# Nanobody side chains at the surface of a Lachnospiraceae regulator

The target is a Lachnospiraceae protein annotated as a predicted transcriptional regulator.

Target sequence: MEFGNRLRKLRNQNGLSQKEVAIAISVSVNAISQYETNKRFPEPDVLVRLCKYYKISADYLLGLTEQQRSPQTTGEVLENTLSREQHVILDELIKMLNKEENIDGKHKDI

Starting nanobody, numbered sequentially: QVQLQESGGGLVQAGGSLRLSCAASGSISIIAWMGWYRQAPGKQREFVAISIGRATNYAGSVKGRFTISRDNAKNTVYLQMNSLEPEDTAVYYCNVWVSPTQYWGQGTQVTVSA

Structure prediction before any mutation:
């Protein structure tokens, strides 16, 4: 299933209009339409906002898993099957966004 | 800062294949993703394919025919284009995110003749 089709499916499952999603994640309605029709791929911060809004993994949106919910949001037995590798993309995106906020660049691993 | 060098475009007959390359160089820290967009004459630039970590995503019109891949050691992304159709004729642009900055290549022409 293509990215845009997964995104449209999520919106329909939640009973939302494109306008409602656009407002919620601070993008234009045209941008939502373009993402859902696979004409445009969302930038990193938009992808993170979509995952947070729908409470799903980036790995689900990108087609790496069929599991829609993040393991941390449910904690249930059904979600325990998601491997650490399936979260790698979200971790990479979060590091990129946090790098912009941590501009001094001198922090060591703790 | 980041320079992108695209190559591999050209003229090919319908049903043929081409492989595009885009090498990123310069002051590169971490590449978030690499991808391809295209623009046909008189049309808007449109998404073709993207590589994010181990995930890949494609426009519906190219899925099954095009394959994106990366060589992270060379900071290079590839687009293998098979079963080319005249509708694939466009300038193909490499797109790279080195957060928070987006970079675009100069473009490489792909022309598919009937």
């Amino acid at each position: 299933m293509e990215f845009g089709n997964r995104l449209r499916k999520l919106r329909n499952q939640n009973g939302l209009s494109q306008k409602e999603v656009a407002i919620a994640i601070s993008v234009s309605v045209n941008a939502i339409s373009q993402y859902e029709t696979n004409k445009r791929f969302p930038e990193p911060d938009v992808l993170v906002r979509l995952c947070k809004y729908y409470k799903i993994s980036a790995d689900y949106l990108l087609g790496l898993t069929e599991q829609q919910r993040s393991p941390q949001t449910t904690g249930e037995v059904l979600e325990n099957t998601l491997s650490r590798e399936q979260h790698v993309i979200l971790d990479e995106l979060i590091k990129m966004l946090n790098k912009e906020e941590n501009i001094d660049g001198k922090h060591k691993d703790i | 800062q980041v320079q992108l060098q695209e190559s591999g475009g050209g003229l090919v007959q319908a049903g043929g294949s081409l492989r595009l390359s885009c090498a990123a160089s310069g002051s590169i820290s971490i590449i978030a993703w690499m991808g391809w967009y295209r623009q046909a004459p008189g049309k808007q630039r449109e998404f073709v394919a993207i590589s994010i970590g181990r995930a890949t995503n494609y426009a519906g019109s190219v899925k099954g025919r095009f394959t994106i891949s990366r060589d992270n050691a060379k900071n290079t992304v590839y687009l293998q284009m098979n079963s080319l159709e005249p509708e694939d004729t466009a300038v193909y642009y490499c797109n790279v995110w080195v957060s928070p900055t987006q970079y675009w290549g100069q473009g490489t022409q792909v022309t598919v003749s009937a």

All structures and binding outcomes here are computed estimates, and none has been measured.

## CDR1 and CDR2 around target Phe41

Problem 1. True or false: p.Ile50Leu with p.Asn57Phe weakens predicted binding.

Solution. True, so the starting design remains the parent, the best design so far. Both original CDR2 residues rest against Phe41 in a target loop, but the mutant cannot be placed reliably. Altered branching at 50 or added bulk at 57 may spoil that fit.

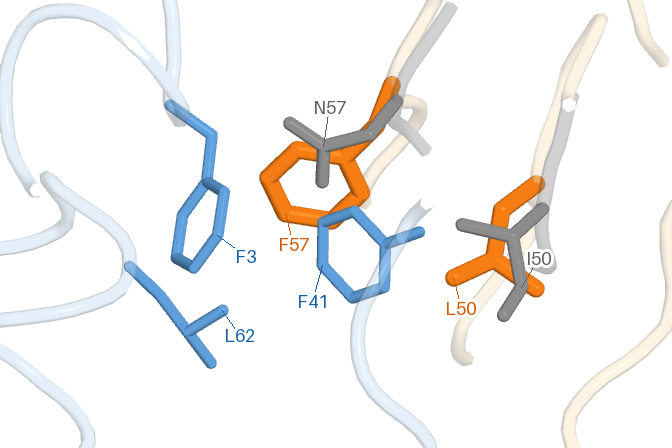
The changes p.Ile50Leu and p.Asn57Phe near target Phe3, Phe41 and Leu62, with old side chains gray, new ones orange and target residues blue. In every panel, a dashed line is a polar contact in that particular model; a bond that most other predictions lack is treated as absent in the text.

Problem 2. What does p.Trp33Arg with p.Gly53Leu do to predicted affinity?

Solution. It lowers it sharply. Trp33 in CDR1 lies against target Phe41, Glu43, Pro44 and Leu93, while Gly53 in CDR2 has no consistent partner. No dependable complex emerges, perhaps because a charge replaces a ring on a mostly nonpolar patch, though the leucine may contribute.

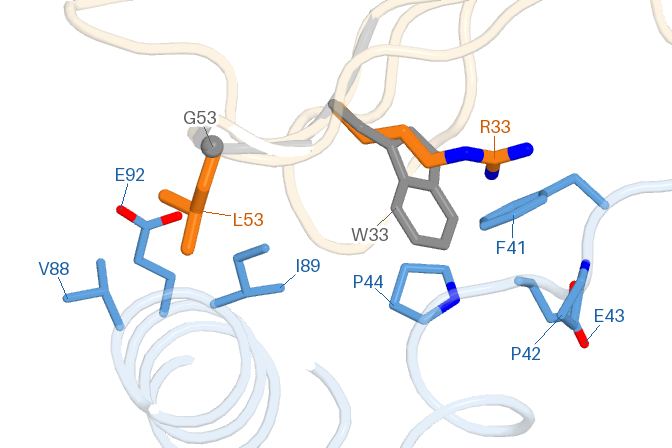
The changes p.Trp33Arg and p.Gly53Leu, overlaid on the parent's pose near target Phe41, Pro44 and Ile89.

Problem 3. Is p.Trp33Glu predicted to harm or help the complex?

Solution. It is very harmful, and the binding orientation becomes uncertain. Glutamate probably fails twice over, covering little of target Phe41 and Pro44 and bringing a negative charge near target Glu43.

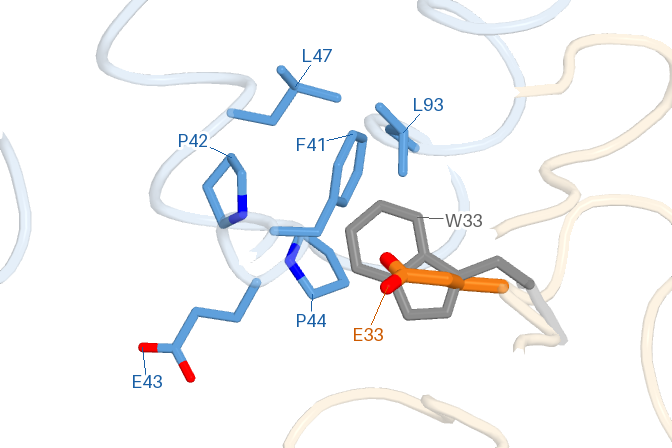
The change p.Trp33Glu, overlaid on the parent's pose near target Phe41, Glu43 and Pro44.

Problem 4. True or false: p.Asn57Arg makes the nanobody a weaker predicted binder.

Solution. True, by a wide margin. Asn57 sits against target Phe41, whereas the mutant finds no convincing arrangement. Arginine can stack on aromatic rings, but its length or charge seems unsuitable here.

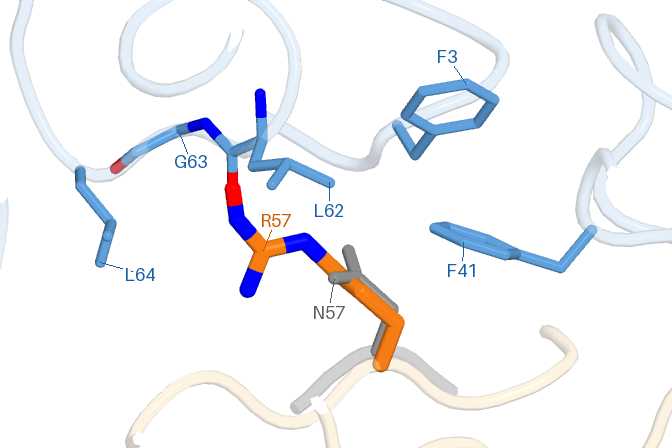
The change p.Asn57Arg near target Phe3, Phe41 and Leu62.

Problem 5. What does p.Trp33Tyr do to computed affinity?

Solution. It raises it, and this mutant becomes the parent. Tyrosine gives up target Leu93 but keeps Phe41, Glu43 and Pro44, and it both touches Pro42 and hydrogen-bonds to its backbone. The binder's Trp97, in CDR3, also reaches target Met96. The smaller ring plausibly seats better.

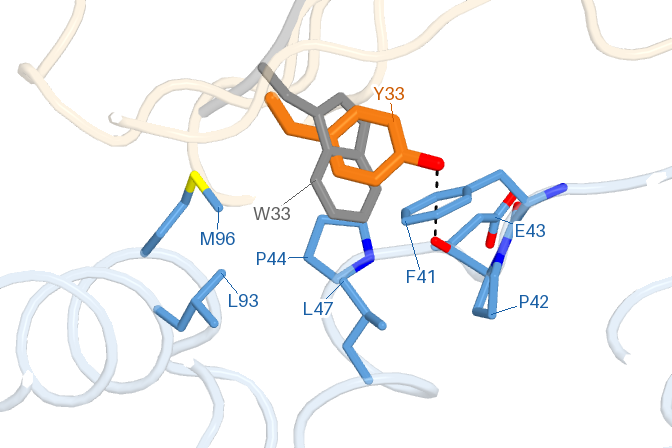
The change p.Trp33Tyr beside target Phe41, Pro42, Glu43 and Pro44.

## The CDR1 flank and the CDR2 loop

Problem 6. Is p.Ile30Ser harmful or helpful in the model?

Solution. It is roughly neutral, and the parent stays. Neither side chain at this CDR1 position engages the target consistently, so there is apparently little to lose.

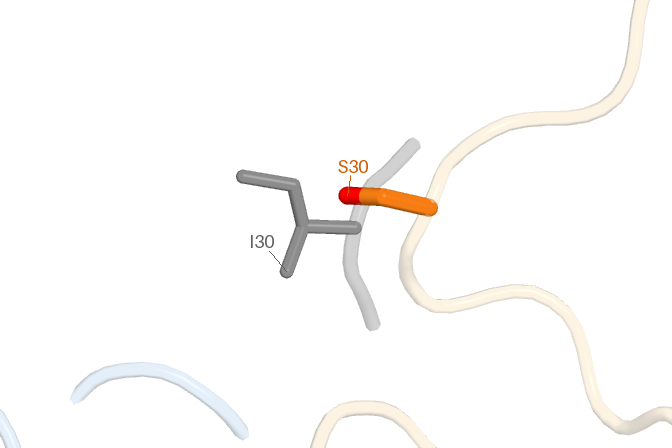
The change p.Ile30Ser, with no target residue near enough to draw.

Problem 7. True or false: p.Ser29Ala with p.Arg54Phe weakens modelled binding.

Solution. True, severely. Position 29 in CDR1 stays clear of the target. In CDR2, Arg54 lies against target Leu64, while phenylalanine only grazes Ile89, and the binder's Trp97 loses target Met96. The rigid ring is the likelier cause, but the changes are not separated.

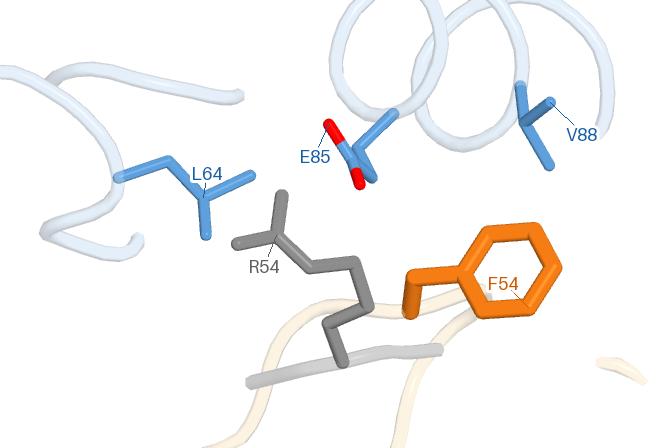
The change p.Arg54Phe near target Leu64, Glu85 and Val88.

Problem 8. What does p.Ala55Pro with p.Asn57Ser do to predicted affinity?

Solution. It lowers it greatly, leaving no trustworthy model of the complex. In the parent, Ala55 nestles against target Leu62 and Leu64, and Asn57 against Phe41. Proline might distort CDR2, or serine might be too short to cover the ring.

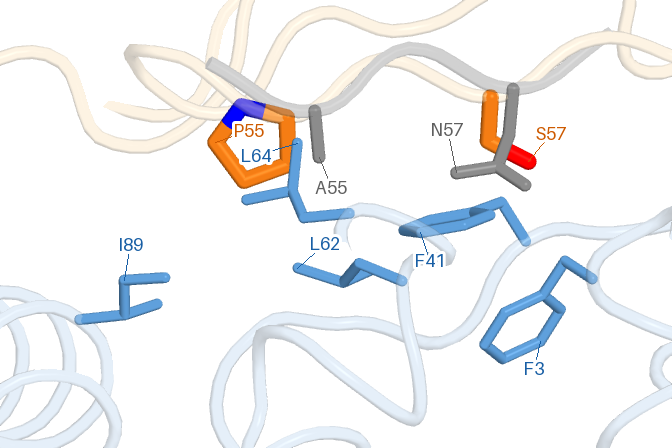
The changes p.Ala55Pro and p.Asn57Ser near target Phe41, Leu62 and Leu64.

Problem 9. Is p.Ile31Phe with p.Ile52Lys expected to harm or help the complex?

Solution. It does heavy harm, and the mutant's position is unresolved. Ile31 in CDR1 has no regular contact, but Ile52 in CDR2 fits among target Phe41, Leu62 and Leu93. Burying lysine's charge there is probably costly, although the phenylalanine cannot be cleared.

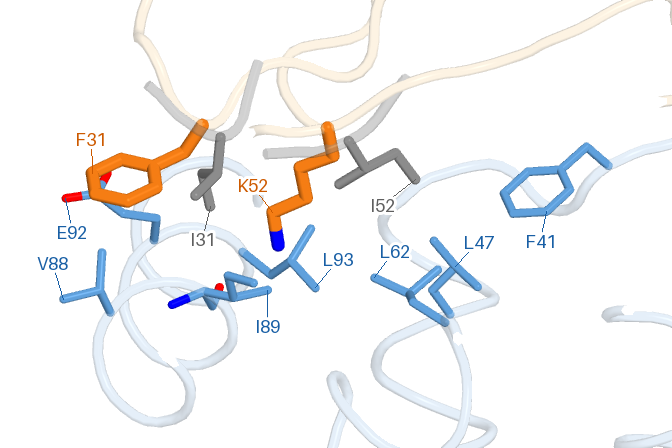
The changes p.Ile31Phe and p.Ile52Lys, overlaid on the parent's pose near target Phe41, Leu62 and Leu93.

Problem 10. True or false: p.Ser29Met with p.Ile31Tyr weakens predicted binding.

Solution. False; it barely shifts, and the parent is retained. Neither original residue holds the target, nor does Met29. Tyr31 reaches Glu92 and Met96 on a target helix, showing that extra contact need not bring a predicted gain.

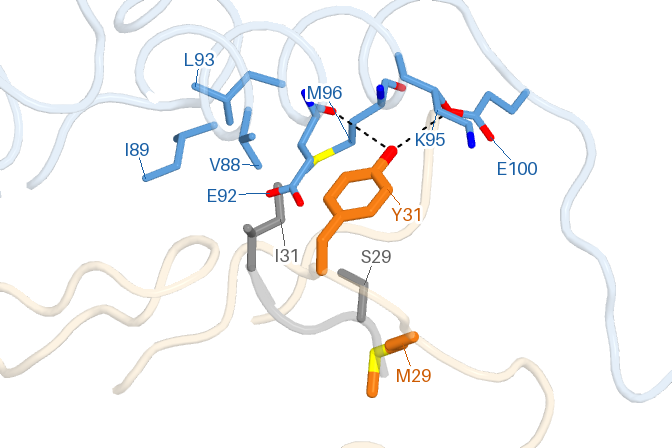
The changes p.Ser29Met and p.Ile31Tyr near target Glu92, Leu93 and Met96.

## Binder positions 33 and 54

Problem 11. What does p.Tyr33Ile do to computed affinity?

Solution. It lowers it. Of tyrosine's partners, target residues 41 to 44, isoleucine keeps only Pro44, and the backbone hydrogen bond disappears. Target Met96 now meets the binder's Ala32 instead of Trp97. Hydrophobicity alone seems insufficient without a ring's broad face.

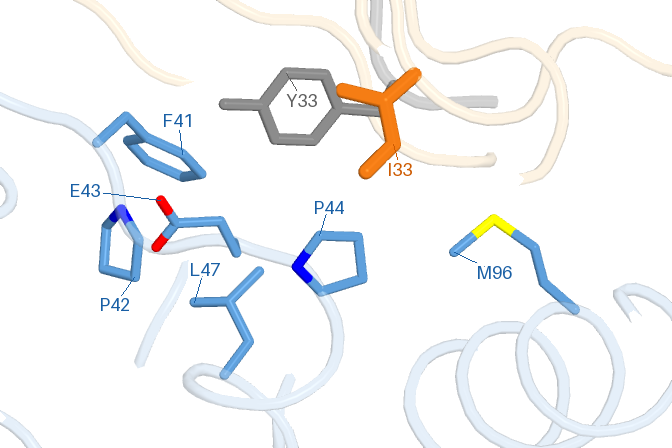
The change p.Tyr33Ile beside target Phe41, Pro42 and Pro44.

Problem 12. Is p.Arg54Met predicted to be harmful or helpful?

Solution. It is harmful. Methionine only brushes target Leu64, on which arginine rests, and the binder's Trp97 loses target Met96. Arginine's reach and charge may both matter, since it pairs with target Asp59 in the starting model, though that salt bridge is not evident in this parent.

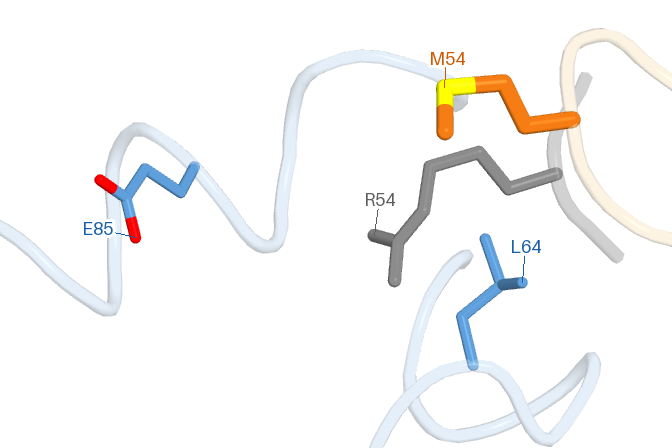
The change p.Arg54Met near target Leu64 and Glu85.

Problem 13. True or false: p.Tyr33Phe makes the nanobody a weaker predicted binder.

Solution. False; binding is about level, and Tyr33 stays. Phenylalanine keeps target Phe41 and Pro44, trading Pro42, Glu43 and the hydrogen bond for Leu47 and Leu93. The binder's Arg54 gains a salt bridge to target Glu85, while Trp97 loses Met96. The ring thus appears more important than its hydroxyl.

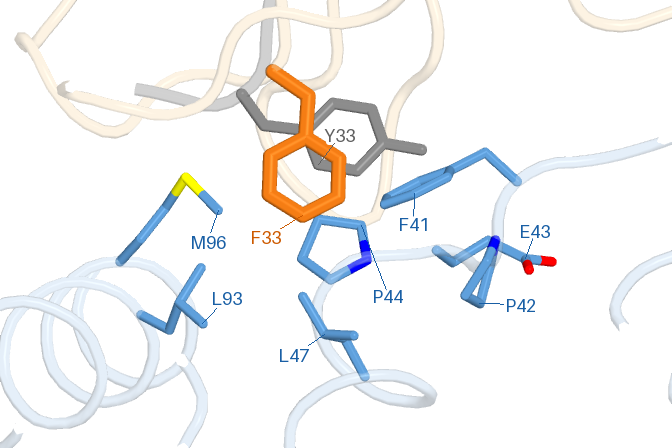
The change p.Tyr33Phe among target Phe41, Pro44, Leu47 and Leu93.

## CDR3 and CDR1 beside target Met96

Problem 14. What does p.Tyr33Arg with p.Ser99Gly do to modelled affinity?

Solution. It lowers it steeply, and no binding mode stands out. The changes remove both the ring on target residues 41 to 44 and the CDR3 serine that touches target Met96 and hydrogen-bonds to its backbone. Earlier results at 33 point toward the arginine, without excluding the glycine.

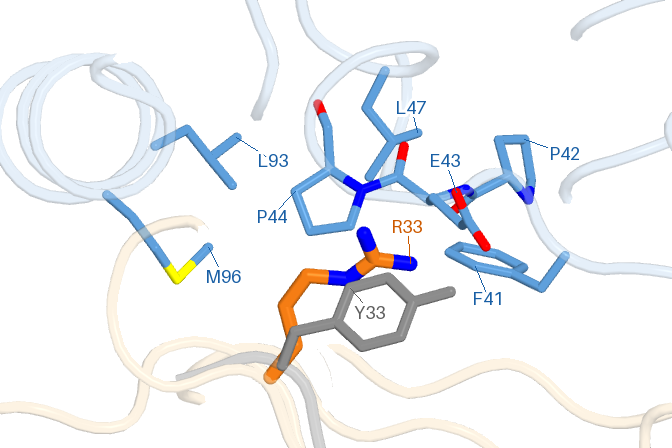
The change p.Tyr33Arg, overlaid on the parent's pose near target Phe41, Glu43 and Pro44.

Problem 15. Is p.Ser99Met harmful or helpful to the predicted complex?

Solution. It is harmful. Methionine touches target Pro44 and Leu97 as well as Met96, but serine's hydrogen bond is gone, as is the contact between binder Trp97 and target Met96. The site may suit a small polar residue better than a long one.

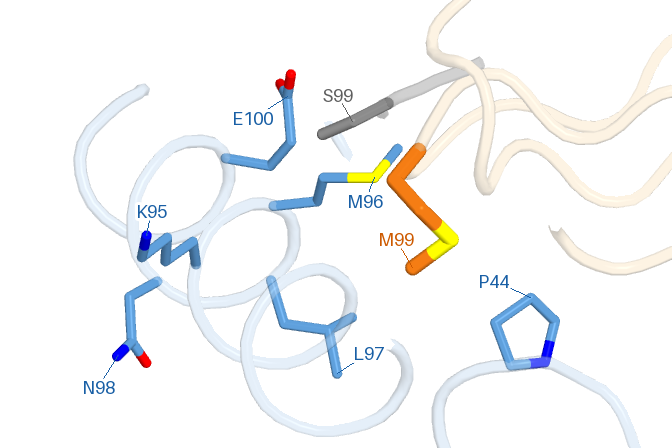
The change p.Ser99Met near target Pro44, Met96 and Leu97.

Problem 16. True or false: p.Tyr33Pro with p.Ser99Asn weakens computed binding.

Solution. True, drastically, and the model cannot settle on a placement. Proline lacks tyrosine's reach across target residues 41 to 44 and may bend the binder's backbone. Any effect of replacing serine beside target Met96 cannot be told apart.

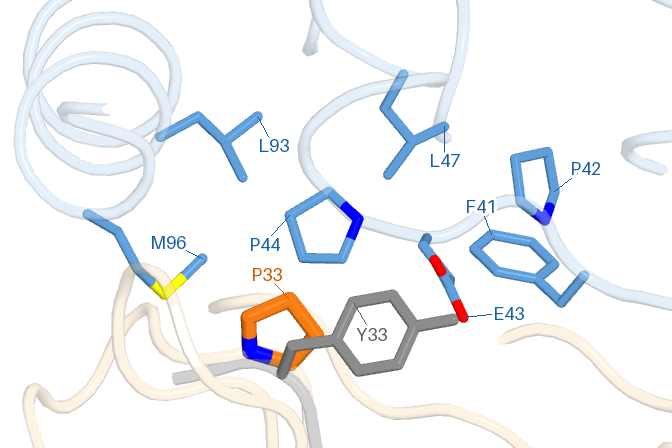
The change p.Tyr33Pro, overlaid on the parent's pose near target Phe41, Pro42 and Pro44.

Problem 17. What does p.Ser29Thr with p.Tyr33Glu do to predicted affinity?

Solution. It lowers it greatly, with no credible docking. Ser29 has no steady partner, whereas Tyr33 covers the patch around target Pro44. Glutamate at 33 is the probable cause, since it does similar damage alone in the starting design.

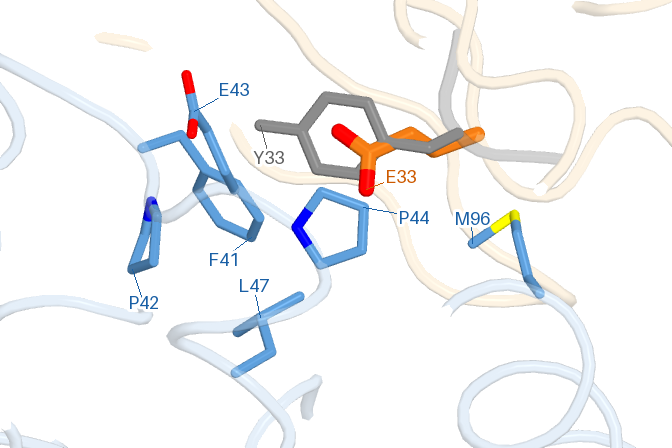
The change p.Tyr33Glu, overlaid on the parent's pose near target Phe41, Glu43 and Pro44.

Problem 18. Is p.Ile30Ser with p.Pro100Gln predicted to harm or help the complex?

Solution. It helps, and this mutant becomes the parent. Neither old residue has a lasting contact. Ser30 now hydrogen-bonds to target Glu92, and Gln100 in CDR3 skims Leu97. The binder's Ser29 gains target Met96 as Trp97 loses it, and Tyr33 gains target Leu93. Because p.Ile30Ser alone is neutral, removing proline may let the loops resettle, but p.Pro100Gln is never tested alone.

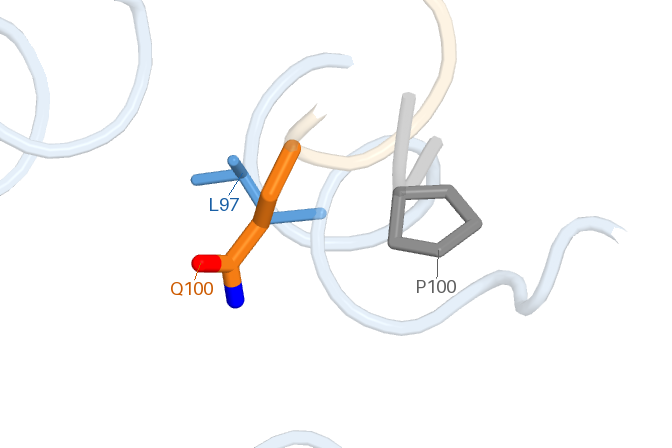
The change p.Pro100Gln near target Leu97.

Problem 19. True or false: p.Ser99Arg weakens predicted binding.

Solution. True, so Ser99 stays. In this parent, serine lightly touches target Met96, Leu97, Lys99 and Glu100. Arginine skims only the first two, and the binder's Ile31 loses target Ile89. As with methionine, length may be the difficulty, though such faint contacts explain little.

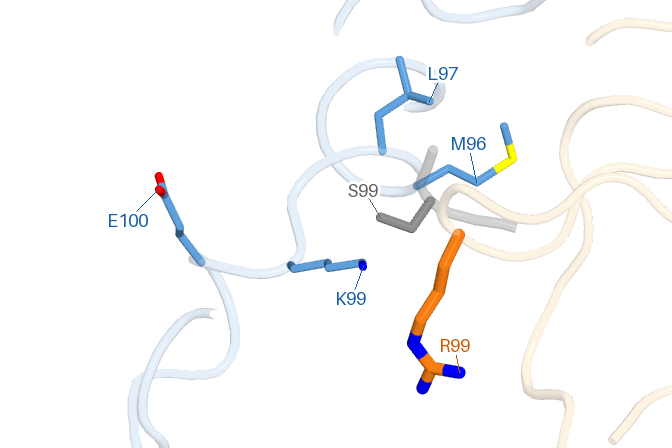
The change p.Ser99Arg near target Met96, Leu97, Lys99 and Glu100.

## The whole interface

The best design carries p.Ile30Ser, p.Trp33Tyr and p.Pro100Gln. It is predicted to bind far better than the start, with moderate confidence in the modelled interface.

Final sequence: QVQLQESGGGLVQAGGSLRLSCAASGSISSIAYMGWYRQAPGKQREFVAISIGRATNYAGSVKGRFTISRDNAKNTVYLQMNSLEPEDTAVYYCNVWVSQTQYWGQGTQVTVSA

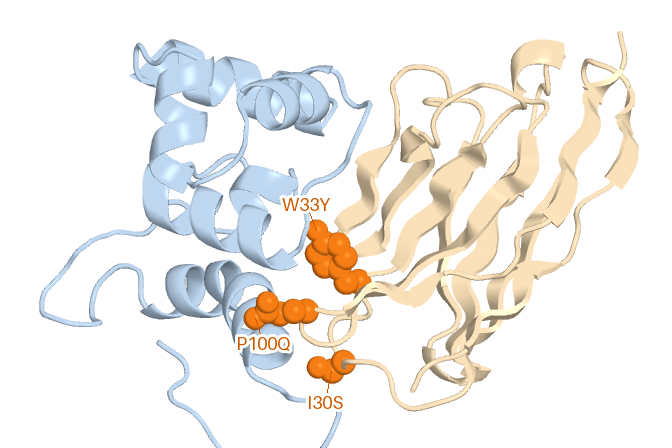
The final complex, with the target pale blue, the binder pale orange and the side chains that differ from the start as orange spheres.

The predictions favor a binder that surrounds target Phe41. Binder position 33 does best with a single aromatic ring, tyrosine or phenylalanine, spanning Phe41 and Pro44. Ile50, Ile52 and Asn57 of the binder also enclose Phe41, while its Ala55 and Arg54 cover the target's Leu62 and Leu64 patch, with the arginine paired to target Asp59. Two binder contacts go untested: framework Phe47 on target residues 39 to 41, and Trp97 on target Glu43 and Pro44.

Along the target helix bearing Glu92 and Met96, the models favor Ser30 together with Gln100, and a small serine at binder position 99. They argue against charged or nonaromatic residues at binder position 33, arginine at 57, nonpolar replacements for Arg54 and long side chains at 99. Lysine at 52 and proline at 55 also look risky, though each appears only alongside another change.